# Fitting a minibinder to a TetR family regulator

The target, a TetR family transcriptional regulator from unclassified Lachnospiraceae, offers a largely helical surface where oily and aromatic side chains lie among charged ones. A binder must cover the greasy patches without burying a charge that has no partner.

Target sequence: MAVSTKQSIIDCTIALAETKPLRKITVGEIVKQCGITRNTFYYHFHDIYDVLDSAIQEKIKVLELSDPADDDKVLFDIIEFTVMYKKVWKNLYKTLGQETLQKSVIGMIHNVFVKYINLHLADYRLSDIDMGIISTYYEEALFGVLVRWIRGESHGDTPEEMHAISERIRVIFTGCLDLMIENIKKNPQ

Starting minibinder, 66 residues: SGKYDDLINLTEEQKEAKLAEFFGQFLAKMSLYIEERLKNGMSERAKQLLREMGSNILYMIIVIEN

The two are predicted to dock like this:
């Protein structure tokens, strides 16, 4: 099936953006690479930033169509969305520094993580101390992995690579939270 | 390029302030998106949050690249 003219412009622009900053890309370069005219470009887009906006929105549309009943698909969607913007995350780390990024990231995910642990616990309640120990352990480990990934010190440059790594993490750490909870139940405060 | 001109001409100090602002908003929206997906799947609210995250990413890309 033939690729639409609009999609061709998007694909060409993304290909150019992989080689140089977006601000250095001209409409002239895009139309030359696509084999179209400037009039054809302007029929579809106002400027290069419109092209990028359309590319982002098309990716989001694909994610919105994902089957919500598939837990692996939800995880893959989150990973893919995150990996898609690795360069943005890298620049945020460079601009804000590790301490500011750490405080912000952990603060934002803490409530979600505590909710996840409590769902796993059902009716059993951890003390504030034990909840603090478990949540801090996981949150700092996740942040450390994130920072190493952002800095290019680990694998996972594509969604496929990150999905494979995530599967190995899931396999390796299966049952770890359950074991922690069982240890606490056997040695209550 | 008129609708993005103010983002293109920012000083480095202004870029840092904009990035910090969007970073905080992005993480808050990501947290809400994850909560919606874990609880209810992809609701219309979750879809709206995802679209807003995409718009913020474009804004940040413009700030970083210019």
């Amino acid at each position: 099936m033939a690729v639409s003219t609009k999609q061709s412009i998007i694909d060409c622009t993304i290909a150019l953006a992989e080689t140089k900053p977006l601000r250095k890309i001209t409409v002239g370069e895009i139309v030359k690479q696509c084999g179209i005219t400037r009039n054809t470009f302007y029929y579809h887009f106002h400027d290069i930033y419109d092209v990028l906006d359309s590319a982002i929105q098309e990716k989001i549309k694909v994610l919105e169509l994902s089957d919500p009943a598939d837990d692996d698909k939800v995880l893959f969607d989150i990973i893919e969305f995150t990996v898609m913007y690795k360069k943005v995350w890298k620049n945020l780390y460079k601009t804000l520094g590790q301490e500011t990024l750490q405080k912000s990231v952990i603060g934002m995910i803490h409530n979600v993580f505590v909710k996840y642990i409590n769902l796993h616990l059902a009716d059993y309640r951890l003390s504030d101390i034990d909840m603090g120990i478990i949540s801090t352990y996981y949150e700092e480990a996740l942040f450390g992995v994130l920072v190493r990934w952002i800095r290019g010190e680990s694998h996972g440059d594509t969604p496929e690579e990150m999905h494979a790594i995530s599967e190995r993490i899931r396999v390796i750490f299966t049952g770890c939270l359950d074991l922690m909870i069982e240890n606490i139940k056997k040695n209550p405060q | 390029s008129g609708k993005y001109d103010d983002l293109i001409n920012l000083t480095e100090e202004q870029k840092e302030a904009k990035l910090a602002e969007f970073f905080g908003q992005f993480l808050a929206k990501m947290s809400l998106y994850i909560e919606e997906r874990l609880k209810n799947g992809m609701s219309e609210r979750a879809k709206q949050l995802l679209r807003e995250m995409g718009s913020n990413i474009l804004y940040m890309i413009i700030v970083i690249e210019n």

The binder meets this surface with two helices and adjoining loops. All structures and binding changes here are computed, not measured in the lab. Each design adds mutations to the working design, the best binder so far, and is compared with it.

## 1. Where does A20L + I34L + E65F belong: stronger binder, weaker binder or no change?

Much weaker, by prediction. In the starting binder, first-helix Ala20 and Ile34 only graze the target. Glu65, ending the second helix, hydrogen-bonds to the backbone of target Leu22 and pairs with target Lys87, which a phenylalanine side chain cannot do. That may matter, but the variant has no reliable pose to inspect.

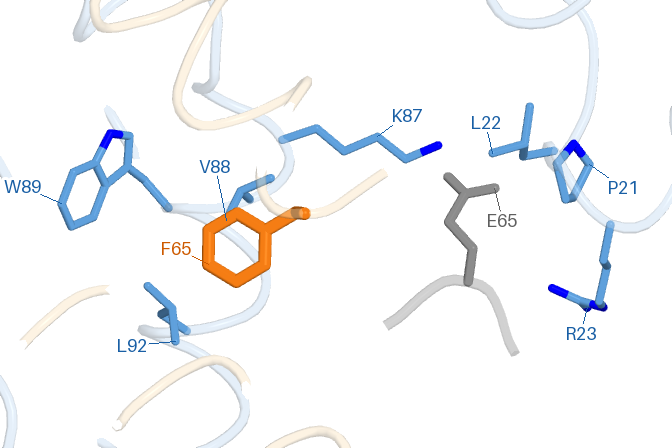
E65F overlaid on the earlier pose near target Leu22, Arg23 and Lys87, with the old side chain gray, the new one orange and target residues blue. Here and below, any dashes link polar atoms that lie close in one sampled model; some don't hold up in repeat predictions, and the text doesn't count them.

## 2. Is there any binding benefit from I34L + S55R?

Yes, a predicted benefit, and this becomes the working design. Leucine at 34 settles against target Val74, Ile78 and Val112, where isoleucine made only glancing contact. On the second helix, Ser55 hardly reached the target, whereas arginine forms a salt bridge with target Asp53. Better packing and charge pairing could both contribute.

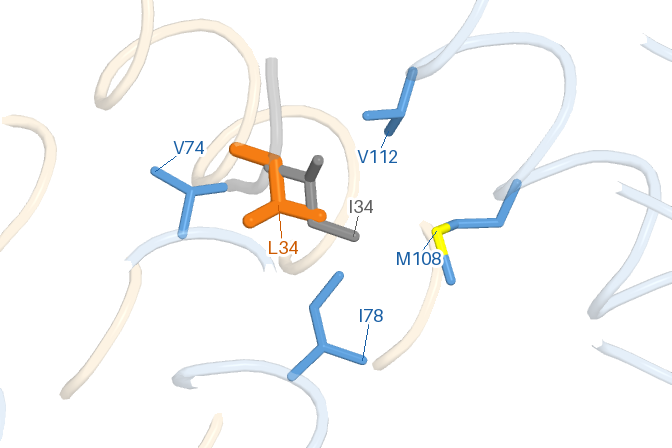
I34L beside target Val74, Ile78, Met108 and Val112.

## 3. In what direction, if any, would I8K + E16K move binding?

Upward, in the prediction, so both mutations are kept. In the binder's opening loop, Lys8 rests on target Tyr49, where Ile8 had no steady contact in the working design. First-helix Lys16 lies against target Thr95, as glutamate did. Neither lysine forms a salt bridge, so contacts explain little, though added positive charge may suit the site's acidic residues.

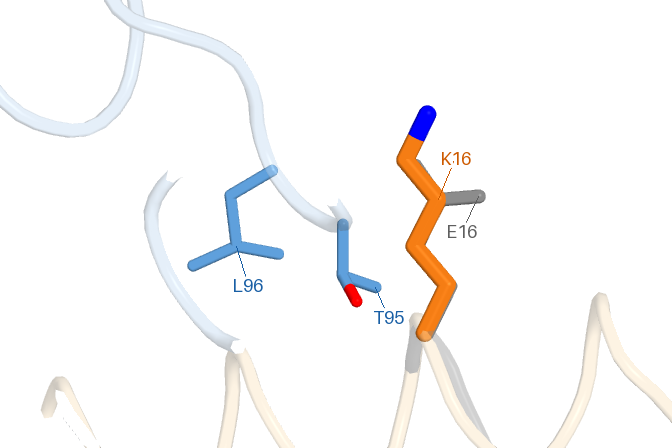
E16K beside target Thr95 and Leu96.

## 4. Is G2L + G41Y + K47Y a stronger or weaker binder than the working design?

Far weaker, as modelled, with no dependable pose. The binder's two loop glycines had little target contact, while second-helix Lys47 lay against target Glu64. Losing glycine's backbone freedom or a positive charge beside that acid could be responsible.

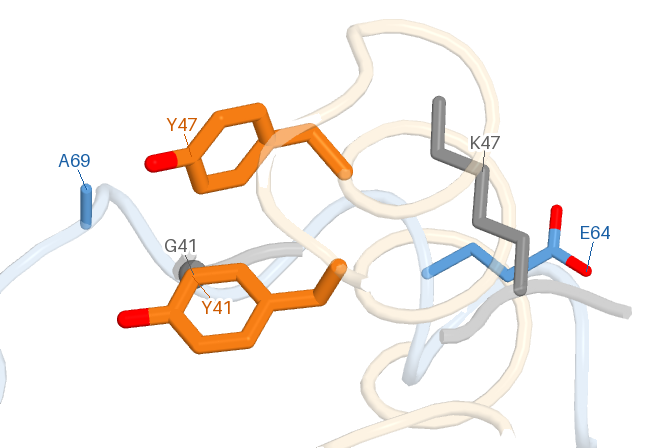
K47Y and G41Y overlaid on the earlier pose near target Glu64 and Ala69.

## 5. Would L38F + E44P + Y59K tighten or loosen the grip on the target?

It is expected to loosen it greatly, leaving no trustworthy pose. The binder's first-helix Leu38 sat against target Val74 and Tyr116, while Glu44 and Tyr59 had no steady target contact. Proline might disturb the second helix, but the cause is unresolved.

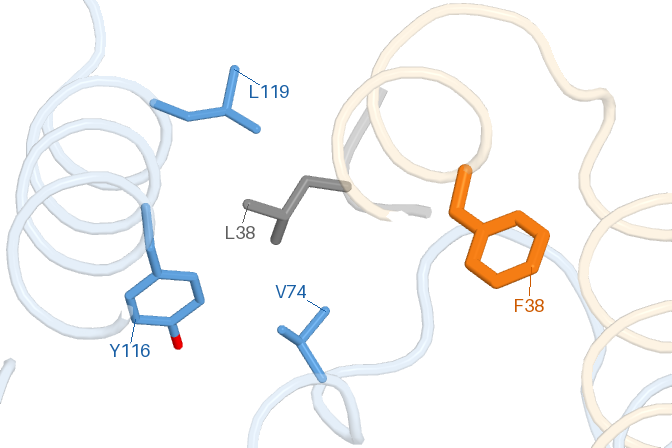
L38F overlaid on the earlier pose near target Val74, Tyr116 and Leu119.

## 6. Could you tell me whether L58K + E65N gains or loses affinity?

Neither, by prediction, and the working design stays. Second-helix Lys58 keeps leucine's contacts with target Leu52, Asp53 and Ile56 and adds a salt bridge to Asp53. Asn65 still touches target Leu22 but gives up the salt bridge that glutamate makes with target Arg23 in the working design. The gain and loss may cancel.

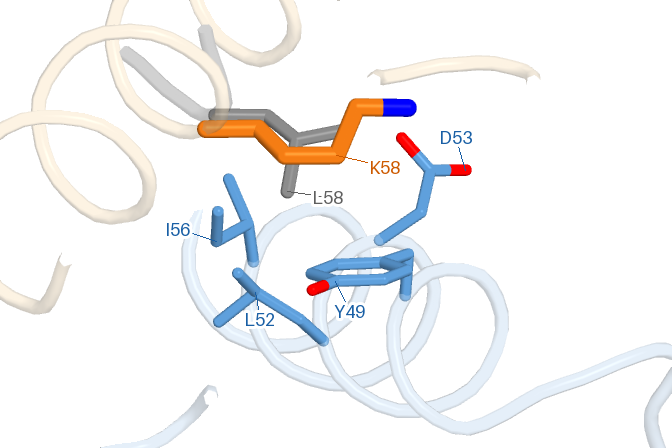
L58K beside target Leu52, Asp53 and Ile56.

## 7. Is I57Y + I62Y best classed as stronger, weaker or unchanged?

Weaker, as computed. Second-helix Ile57 nestled against target Phe81 and Tyr85. Tyrosine adds contacts with target Met84 and Val88, plus hydrogen bonds to the target backbone, while Tyr62 keeps isoleucine's contact with target Tyr49. However, the binder's opening loop loses contacts with target Tyr49 and Asp50, suggesting that the bulkier rings shift the fit.

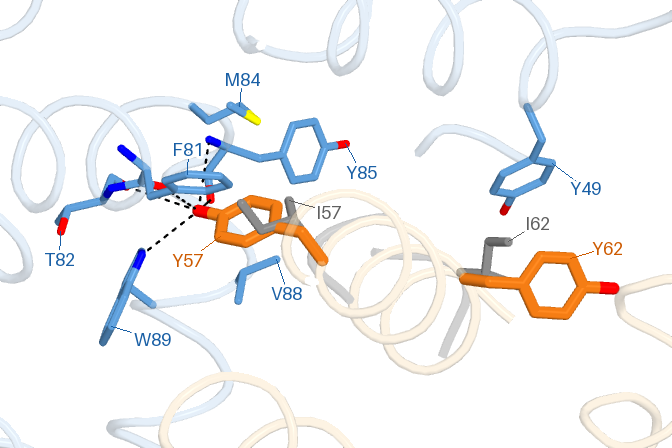
I57Y and I62Y near target Tyr49, Phe81, Tyr85 and Val88.

## 8. Does binding benefit from Y4F + E35A?

No benefit and no harm are predicted, so neither is kept. In the opening loop, Phe4 still touches target Tyr49 but lacks the hydroxyl that bonded to target Asp50. First-helix Ala35 touches target Lys115 without glutamate's salt bridge. Both polar links look dispensable, perhaps because water competes for them.

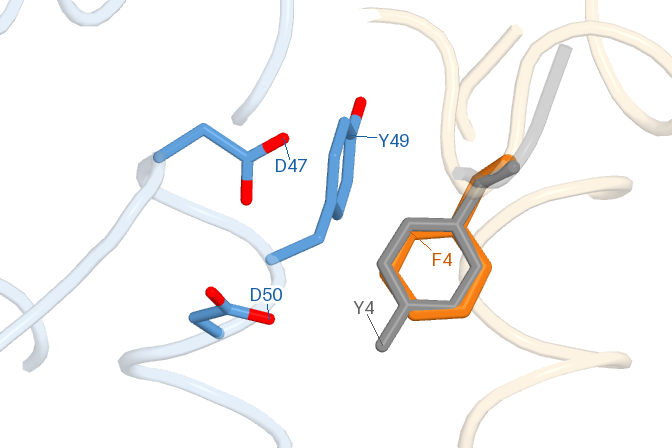
Y4F beside target Asp47, Tyr49 and Asp50.

## 9. Which way, if either, would R55N + E65N move binding?

Sharply downward, in the prediction, with no convincing pose. Neutral asparagines remove the binder's salt bridges to target Asp53 and Arg23 at once. E65N was tolerated in design 6, which casts suspicion on R55N or the combined loss.

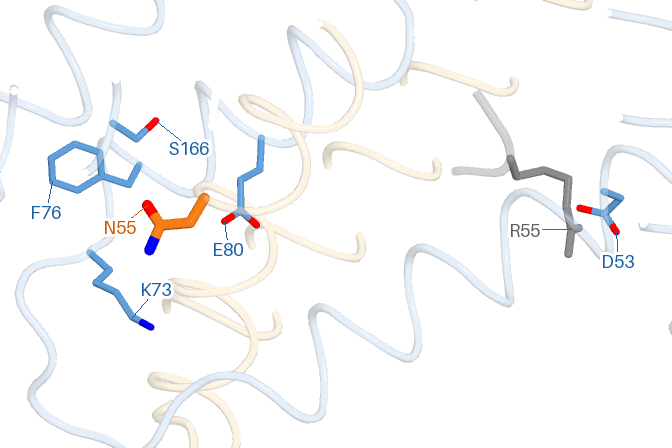
R55N overlaid on the earlier pose, with target Asp53, Lys73, Phe76 and Glu80.

## 10. Is S31L + R51N + E65W stronger or weaker than the working design?

Much weaker, as modelled, and its placement is uncertain. The binder gives up the side chains behind three polar links: first-helix Ser31 to target Asn111, second-helix Arg51 to target Glu64, and Glu65 to target Arg23. Both designs with an aromatic at 65 fare badly, though neither isolates it.

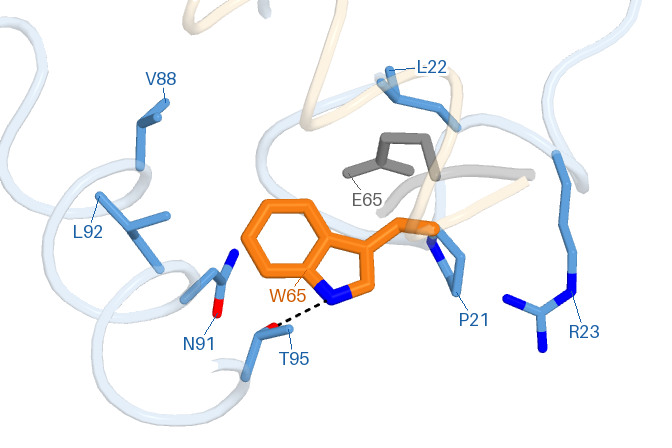
E65W near target Pro21, Leu22 and Arg23.

## 11. Would L27V + L50Q tighten or loosen the hold?

Neither, the prediction suggests, and the working design stands. On the first helix, the shorter Val27 keeps target Ser104 and Met108 but no longer reaches Val105. On the second, Gln50 touches target Ile60 as leucine did, perhaps through the nonpolar part of its chain.

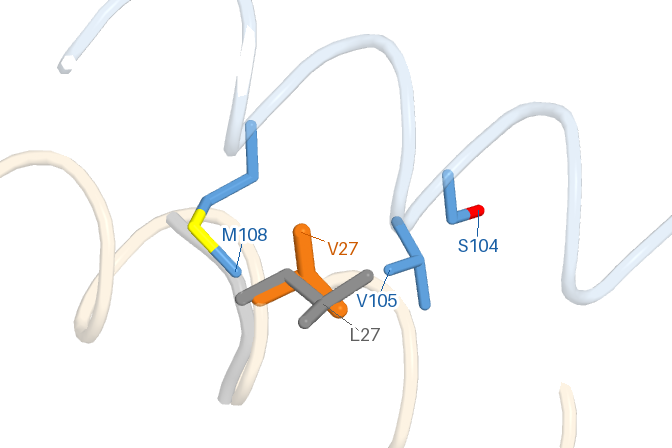
L27V beside target Ser104, Val105 and Met108.

## 12. Can you say whether L38F + M42R + E65R loses or gains affinity?

Neither is predicted, so nothing is carried forward. Phe38 keeps leucine's contacts with target Val74 and Tyr116, so it need not explain design 5. Between the binder's helices, Arg42 trades methionine's contact with target Glu64 for backbone hydrogen bonds and a salt bridge to target Asp77. Arg65 bonds to the target backbone but loses the pairing with target Arg23, possibly offsetting any gain.

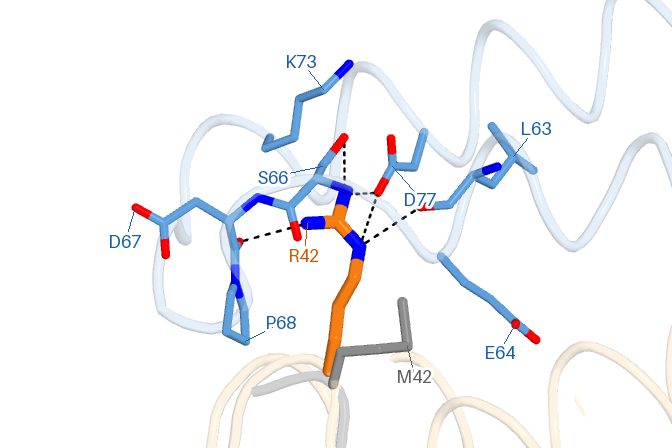
M42R near target Glu64, Ser66, Asp67 and Asp77.

## 13. Does L19D + E35H + L50K count as stronger, weaker or unchanged?

Weaker, by computation. First-helix Leu19 lay against target Leu92 and Thr95, whereas aspartate hydrogen-bonds to target Asn91 and Thr95. His35 loses the salt bridge to target Lys115, which seemed expendable in design 8. Lys50 pairs with target Asp77 but sits against target Ile60 and Phe81. Putting charges beside oily surfaces probably costs more than the new bonds return.

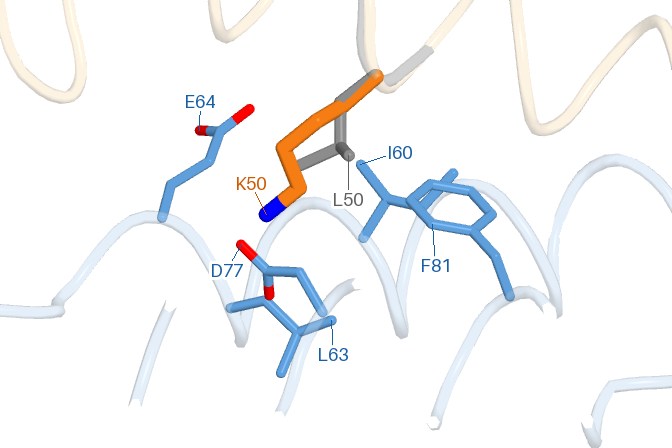
L50K near target Ile60, Asp77 and Phe81.

## 14. Any binding benefit from F22Y + F23I + L38F?

Yes, a benefit is predicted, and this becomes the working design. All three sit on the first helix. Position 22 has no steady target contact before or after. Ile23 retains target Trp89 and Leu92 but lets go of Leu101 and Val105. Phe38 leaves target Val74, keeps Tyr116 and adds Asp71 and Leu119. Less bulk at one end and more at the other may seat the helix better, but no single mutation can take the credit.

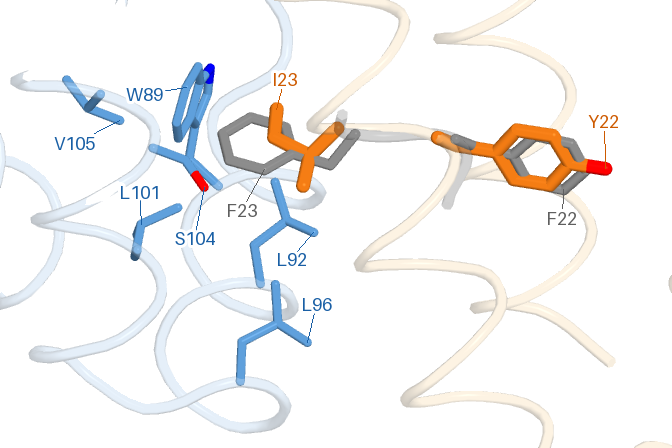
F23I and F22Y near target Trp89, Leu92, Leu101 and Val105.

## 15. In which direction, if any, would A20E + E65N shift binding?

Downward, as modelled. Binder Ala20 only brushed target Leu96, while glutamate reaches target Thr100. Asn65 stays against target Leu22 and forms a backbone hydrogen bond with it, but loses the salt bridge to target Arg23. That loss, or a new charge near oily residues, may explain the decline.

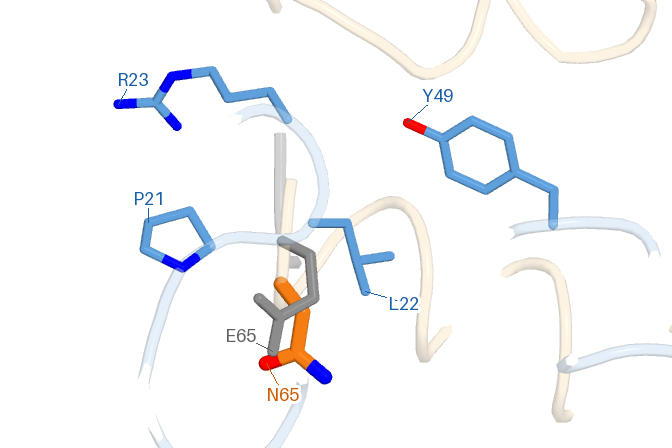
E65N beside target Pro21, Leu22, Arg23 and Tyr49.

## What does this target want from a binder?

Design 14 is the best overall, predicted to bind far better than the start. It carries I8K + E16K + F22Y + F23I + I34L + L38F + S55R.

Final sequence: SGKYDDLKNLTEEQKKAKLAEYIGQFLAKMSLYLEERFKNGMSERAKQLLREMGRNILYMIIVIEN

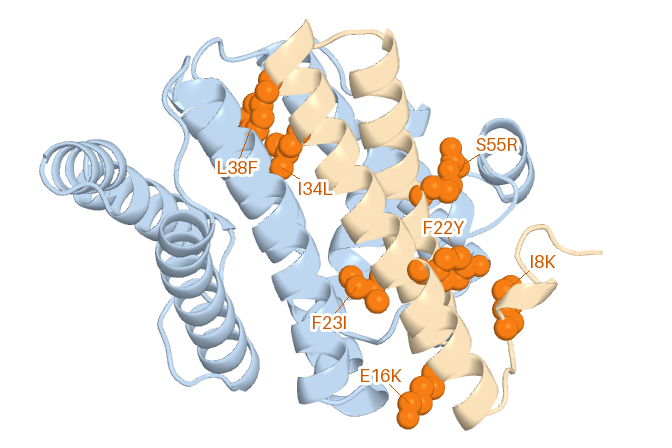
The final complex, with the target pale blue, the binder pale orange and side chains that differ from the start as orange spheres.

The predictions favor a nonpolar face on the binder's first helix: Leu19 and Ile23 against target Leu92, Leu27 and Met30 against target Met108, Leu34 against target Ile78 and Val112, and Phe38 against target Tyr116 and Leu119. The second helix adds aliphatic side chains at 57, 60 and 61, around target Tyr85 and Val88.

Around that core, they favor matched charges: binder Arg51, Arg55 and Glu65 with target Glu64, Asp53 and Arg23. Binder positions 4, 35 and 58 appear more forgiving.

They argue against charges at 19 and 50, tyrosines at 57 and 62, aromatics at 65, and removing the charges at 55 and 65 together, although each warning rests on combined mutations. Extra hydrogen bonds alone do not ensure better predicted binding.